Designing a minibinder against ribosomal protein bS6

A lone tryptophan marks the binding site on bS6, a protein of the bacterial small ribosomal subunit. It lies on a strand, among methionines, tyrosines and charged side chains. Our binder is a helical protein of 91 residues.

Target sequence: MKMRKYEMMVIFRPELSDEELDAQENLLKESVESKGGKWIETVKWGKRKFAYPIMKLTEGYYYIYYFYLPGSEVLNLKNEIKLNDKILRFMIVRKEEKRSVQ

Starting binder: EESREKLREEIEEKMKEIEEARENGDYGGLAAIAEFFDFVYEHADPPIQELFDRLVHEMFDLVSDSDEPFTFPELAKLFIKIVRVLLKALE

Nothing here has been measured: the structures and the effects on binding are all computed predictions.

At the start, the binder's second helix lies against target M9, W45 and R48. Its third helix runs from the target loop around Y52 to R89 and M91, and the stretch that follows meets the backbone of target R94. Each mutant is made from the baseline, the best design so far, and compared with it.

Problem. Consider F70L, in the binder loop before the fourth helix. Does it raise, lower or preserve predicted binding?

Solution. It lowers it sharply. Both phenylalanine and leucine hydrogen-bond to target R94 through the backbone alone, while elsewhere binder L75 loses touch with target M91. These small differences do not explain so large a drop. The starting design stays the baseline.

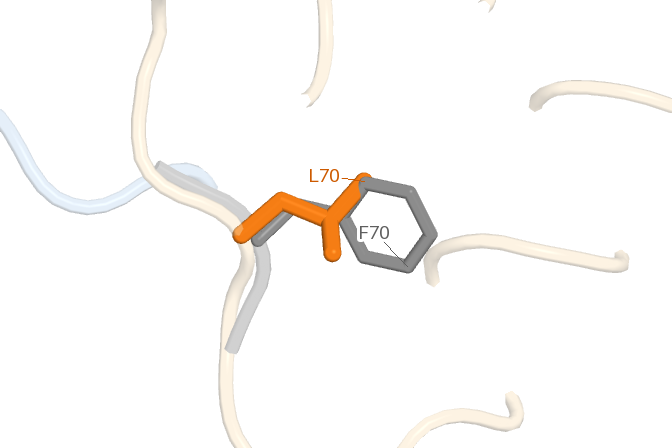
F70L, with no target residue near enough to draw; in these close-ups the old side chain is gray, the new one orange and any target residues blue. Throughout, dashed lines are the polar contacts of just the one model drawn; the text counts only contacts that most of the models share.

Problem. What is the expected outcome of G29I, in a binder loop, together with A34L in the second helix?

Solution. Binding is likely to be greatly impaired. I29 gains a backbone hydrogen bond to target E7, and L34 reaches past target W45 to M9, Y62 and I64. However, binder L30 loses target I64, and binder F37 loses target M9 and Y62. The leucine may displace its neighbors, though losing the flexible glycine could also matter. Neither replacement is kept.

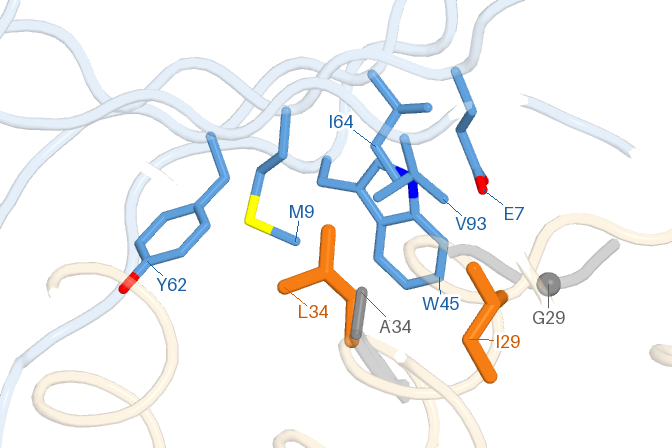
G29I and A34L with target E7, M9, W45, Y62 and I64.

Problem. What happens to binding when the binder's third helix carries Q49K?

Solution. It probably stays level. Glutamine and lysine both only graze target A51, so the added charge seems to have little to act on. The baseline stands.

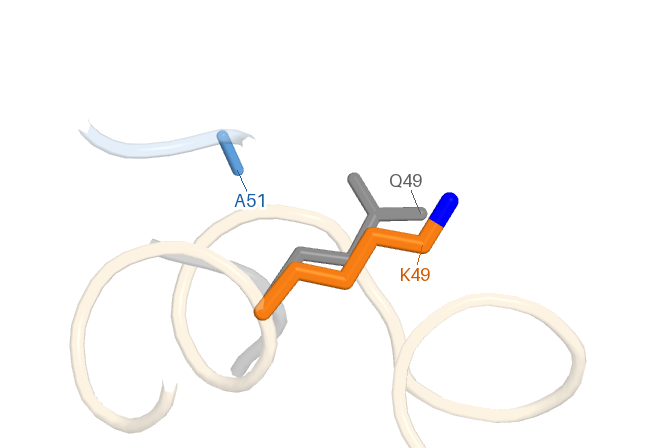
Q49K beside target A51.

Problem. Does L30E, in the second helix, reduce predicted binding?

Solution. Yes, severely. The leucine rests against target E7, M8, M9 and I64, and its backbone hydrogen-bonds to E7. With glutamate, the model cannot place the binder reliably. A plausible cause is a negative charge forced between greasy side chains and the acidic E7. The mutant is dropped.

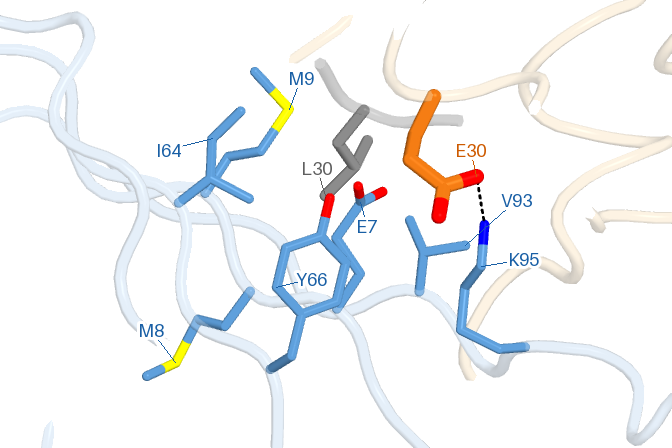
L30E among target E7, M8, M9 and I64.

Problem. Consider G28P, in the loop before the second helix. Is binding expected to rise, fall or hold?

Solution. It is expected to hold. Neither residue makes lasting contact with the target, and the loop appears to accept the stiffer proline, although binder D53 and L75 lose contacts with target F50 and M91, respectively. The baseline keeps its glycine.

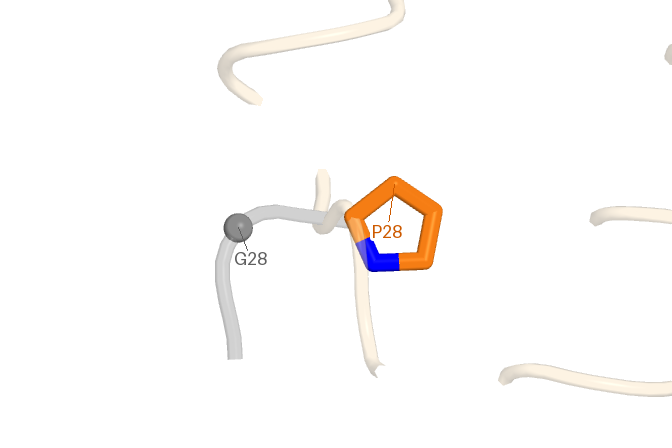
G28P, with the old binder laid onto the new pose and no target residue close enough to draw.

Problem. How should the loop replacement P69I compare with the baseline?

Solution. Binding is likely comparable. Isoleucine keeps the proline's contacts with target Y6 and V74 and adds K78. Either nonpolar side chain seems to suit this patch, and P69 stays.

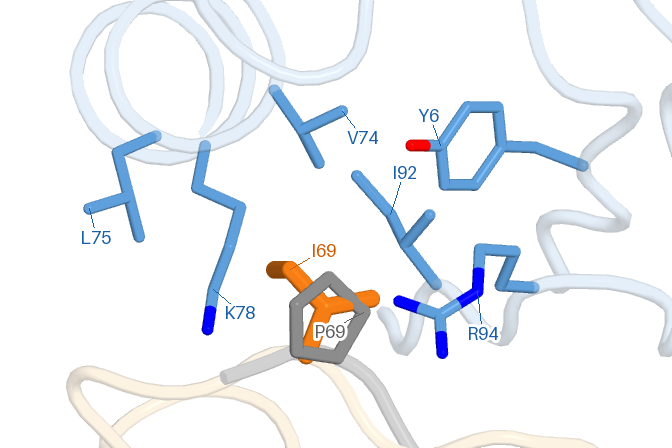
P69I near target Y6, V74 and K78.

Problem. What becomes of binding with L30Y in the second helix and F60I in the third?

Solution. It probably deteriorates a great deal. Y30 reaches target W45, M91 and V93, but gives up M8, M9 and the backbone hydrogen bond to E7. I60 retains target M9, R89 and M91 while losing I11 and F90. One side chain may be too bulky and the other too short, but their effects cannot be separated. Both are discarded.

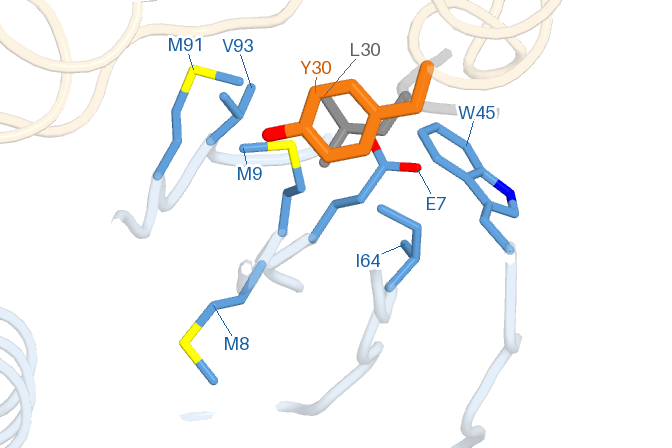
L30Y with target E7, M9, W45, I64, M91 and V93.

Problem. Do D26N, in a binder loop, and F37K, in the second helix, reduce predicted binding?

Solution. No, they increase it. D26 only brushes target E7 and K95, and N26 has no stable contact. F37 lies against target M9 and Y62, whereas K37 lies along R48 and Y62 and hydrogen-bonds to the backbone of K49. Binder Y41 also gains hydrogen bonds to the backbone of target K49 and A51. Lysine's long stem and terminal amine seem suited to this edge, though removing an acid near target E7 may contribute. This mutant becomes the baseline.

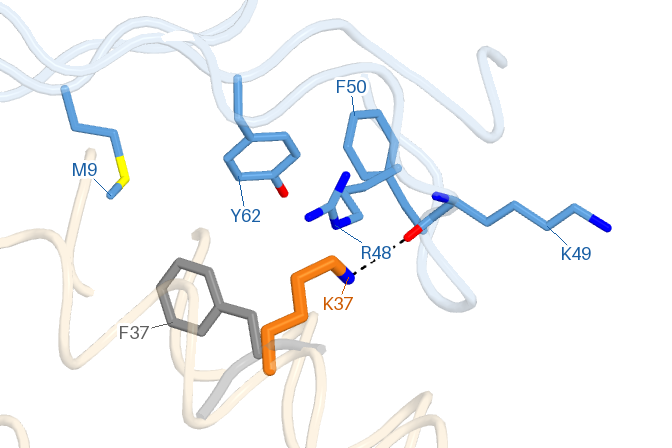
F37K with target M9, R48, K49 and Y62.

Problem. Consider D53E in the third helix with E74K in the fourth. Which way does predicted binding go, if it moves?

Solution. It goes down. E53 keeps the aspartate's contact with target Y52 and its hydrogen bond to the A51 backbone, and adds F50. Binder position 74 stays clear of the target. Binder Y41, however, loses its new hydrogen bonds, which may explain the decline. The pair is not kept.

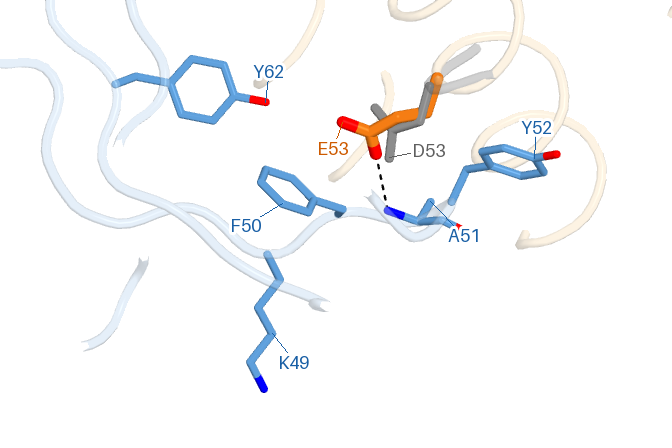
D53E with target F50, A51 and Y52.

Problem. What should we expect from R54Y and F60Y, both in the third helix?

Solution. Binding is likely impaired. Y54 leans on target Y52 as the arginine does. Y60 keeps most of the phenylalanine's partners but loses target F90, and binder Y41 loses its bond to target K49. A hydroxyl may be unwelcome among target M9, I11 and M91, although R54Y could share the blame. The baseline is unchanged.

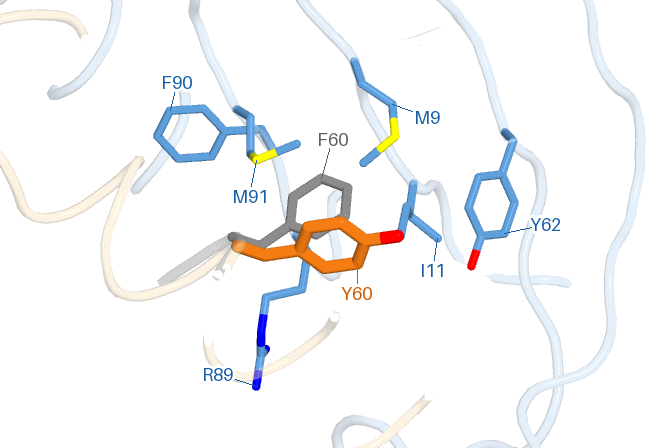
F60Y with target M9, I11, R89, F90 and M91.

Problem. What happens to binding when P69I is made in the present baseline?

Solution. It probably stays level. Isoleucine holds on to target V74 and trades Y6 for K78, while binder S64 gains a backbone hydrogen bond to target K82. The rearrangement brings no clear benefit, so proline remains.

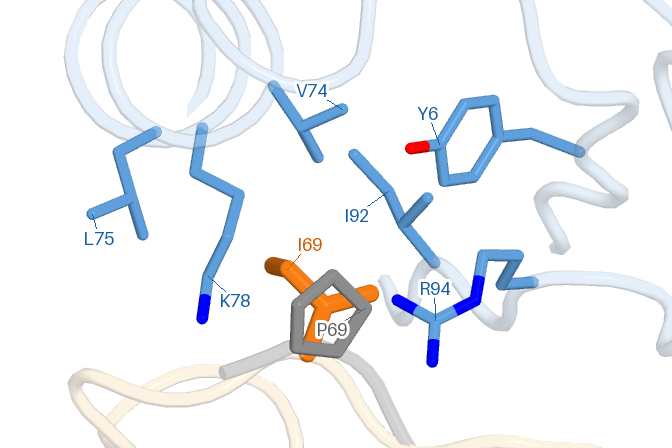
P69I with target Y6, V74 and K78.

Problem. Does A31P, in the second helix, weaken binding?

Solution. No, binding is predicted to hold. Alanine skims target W45 and I64, and proline settles against I64. Proline often disrupts helices, but this one is near the helix's start, where it is more easily accommodated. The baseline retains A31.

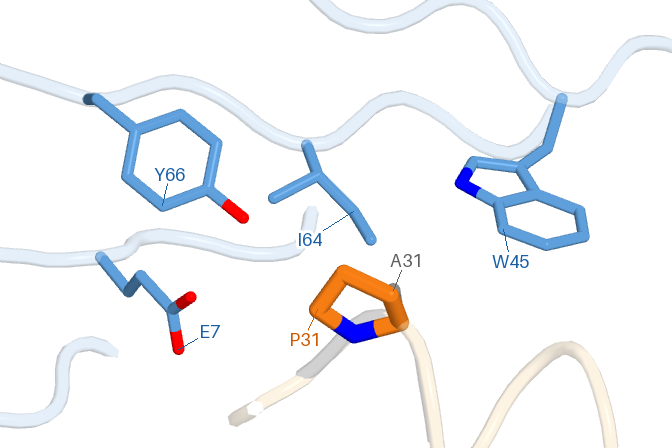
A31P near target W45 and I64.

Problem. Consider D38E in the second helix with M59A in the third. Do they raise, lower or preserve predicted binding?

Solution. They lower it. Either acid at binder position 38 forms a salt bridge with target R48, and position 59 has only a glancing contact with target M91 before and after. The contacts leave the loss unexplained, and both replacements are dropped.

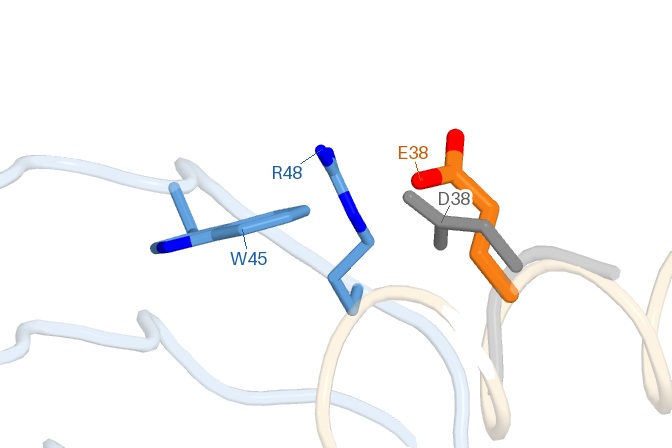
D38E with target W45 and R48.

Problem. What is the expected outcome of F70L in the baseline that carries N26 and K37?

Solution. Binding is likely improved. The backbone bond to target R94 persists. Elsewhere, binder L30 gains target M91 and V93, and binder A31 gains a backbone hydrogen bond to target E7. The effect may be indirect, through how the binder seats itself. The same replacement is very damaging in the starting design, so its predicted value depends on context. This mutant is the new baseline.

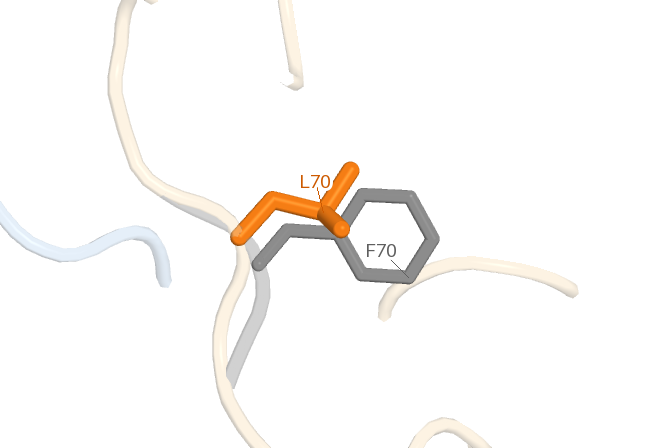
F70L, with no target residue within drawing distance.

Problem. What happens to binding when the second helix carries L30S?

Solution. It probably stays level. Serine gives up the leucine's contacts with target M8, M91 and V93, but keeps M9 and the backbone bond to E7, and adds a hydrogen bond of its own to E7. That bond may offset the lost packing, which suggests this position need not be hydrophobic. The baseline keeps L30.

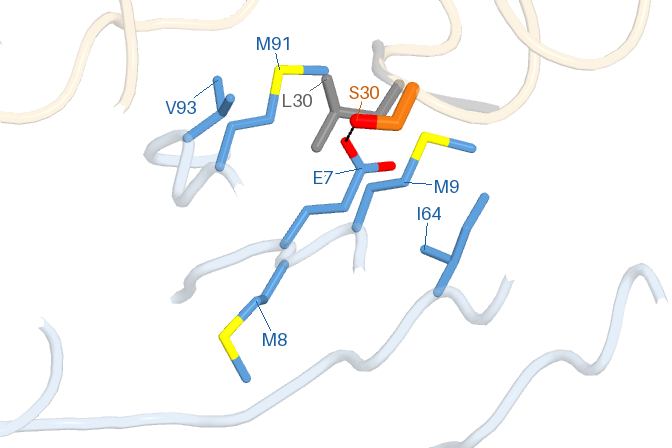
L30S with target E7, M8, M9, M91 and V93.

Problem. Does K37Q, in the same helix, reduce predicted binding?

Solution. Yes, it does. The shorter, neutral glutamine loses the hydrogen bond to the target K49 backbone and only brushes R48 and Y62. Binder Y41 also loses its bond to target A51. This lone replacement suggests that lysine's reach or charge matters here, and K37 stays.

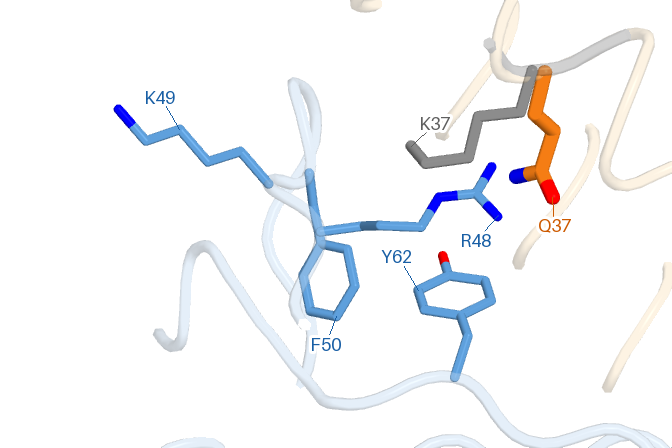
K37Q with target R48, K49 and Y62.

Problem. Consider the loop replacement G28D. Is binding expected to rise, fall or hold?

Solution. It is expected to fall. Glycine hardly meets target E7, whereas aspartate touches target Y66 and forms a salt bridge with K95, but also brings its charge close to E7. Since proline is tolerated here in the starting design, repulsion seems a likelier cause than lost flexibility. The mutant is set aside.

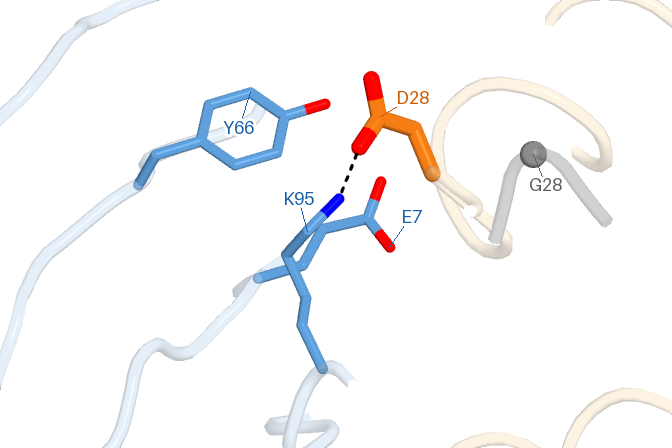
G28D with target E7, Y66 and K95.

Problem. How should E50D with H57R, both in the third helix, compare with the baseline?

Solution. Binding is likely impaired. The shorter D50 draws back from target A51 and Y52. H57 nestles among target F50, Y52 and I54 and hydrogen-bonds to the Y52 backbone. R57 loses F50, bonds to the backbone of target P53 instead, and approaches the positively charged target R89. Looser packing and repulsion may both contribute, and neither replacement is kept.

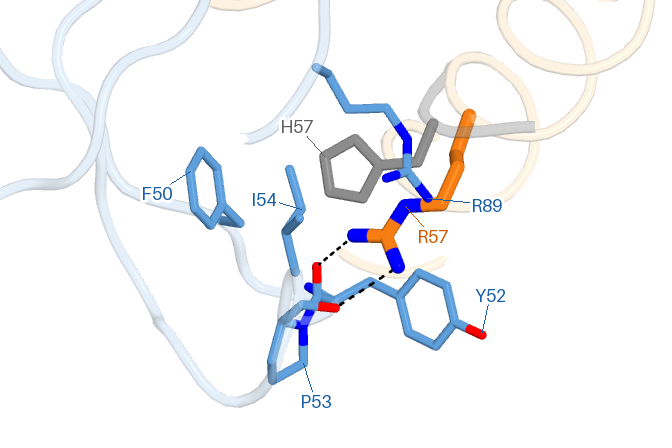
H57R with target F50, Y52, P53, I54 and R89.

The best design overall carries D26N, F37K and F70L. It is predicted to bind far better than the start, and its interface is modelled with confidence.

Final binder: EESREKLREEIEEKMKEIEEARENGNYGGLAAIAEFKDFVYEHADPPIQELFDRLVHEMFDLVSDSDEPLTFPELAKLFIKIVRVLLKALE

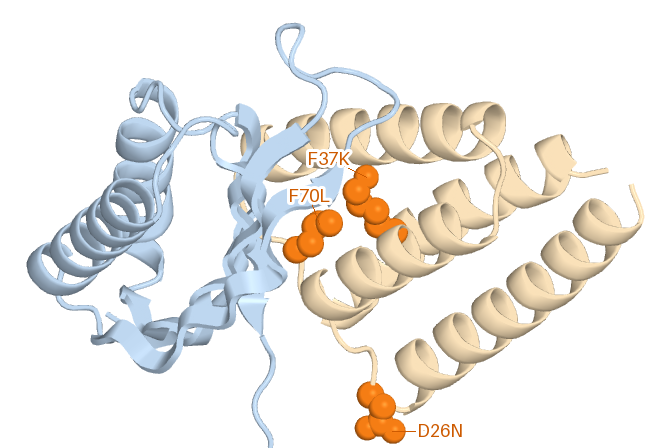
The final complex, with the target pale blue, the binder pale orange and the side chains that differ from the start as orange spheres.

What does this target want? The predictions favor a binder that covers its nonpolar strands and hydrogen-bonds to its exposed backbone. Binder F60 sits over target M9, I11, F90 and M91, and A34 lies against target W45. Phenylalanine and alanine look the safest choices there, although the alternatives come only in paired replacements. Position 30 accepts leucine or serine beside target E7.

Along the target stretch from R48 to I54, the predictions favor lysine at binder position 37, with Y41, D53 and H57 also bonding to the backbone. Binder D38 and D61 supply acids for target R48 and R89. Binder positions 70 and 72 hold target R94 through the backbone, with leucine preferred at 70 only once N26 and K37 are present.

The predictions argue against acids at binder positions 28 and 30, near target E7, and less certainly against extra bulk at 30 or 34 and arginine near target R89. Added contacts alone do not assure better predicted binding, so judge each replacement by what its neighbors lose as well.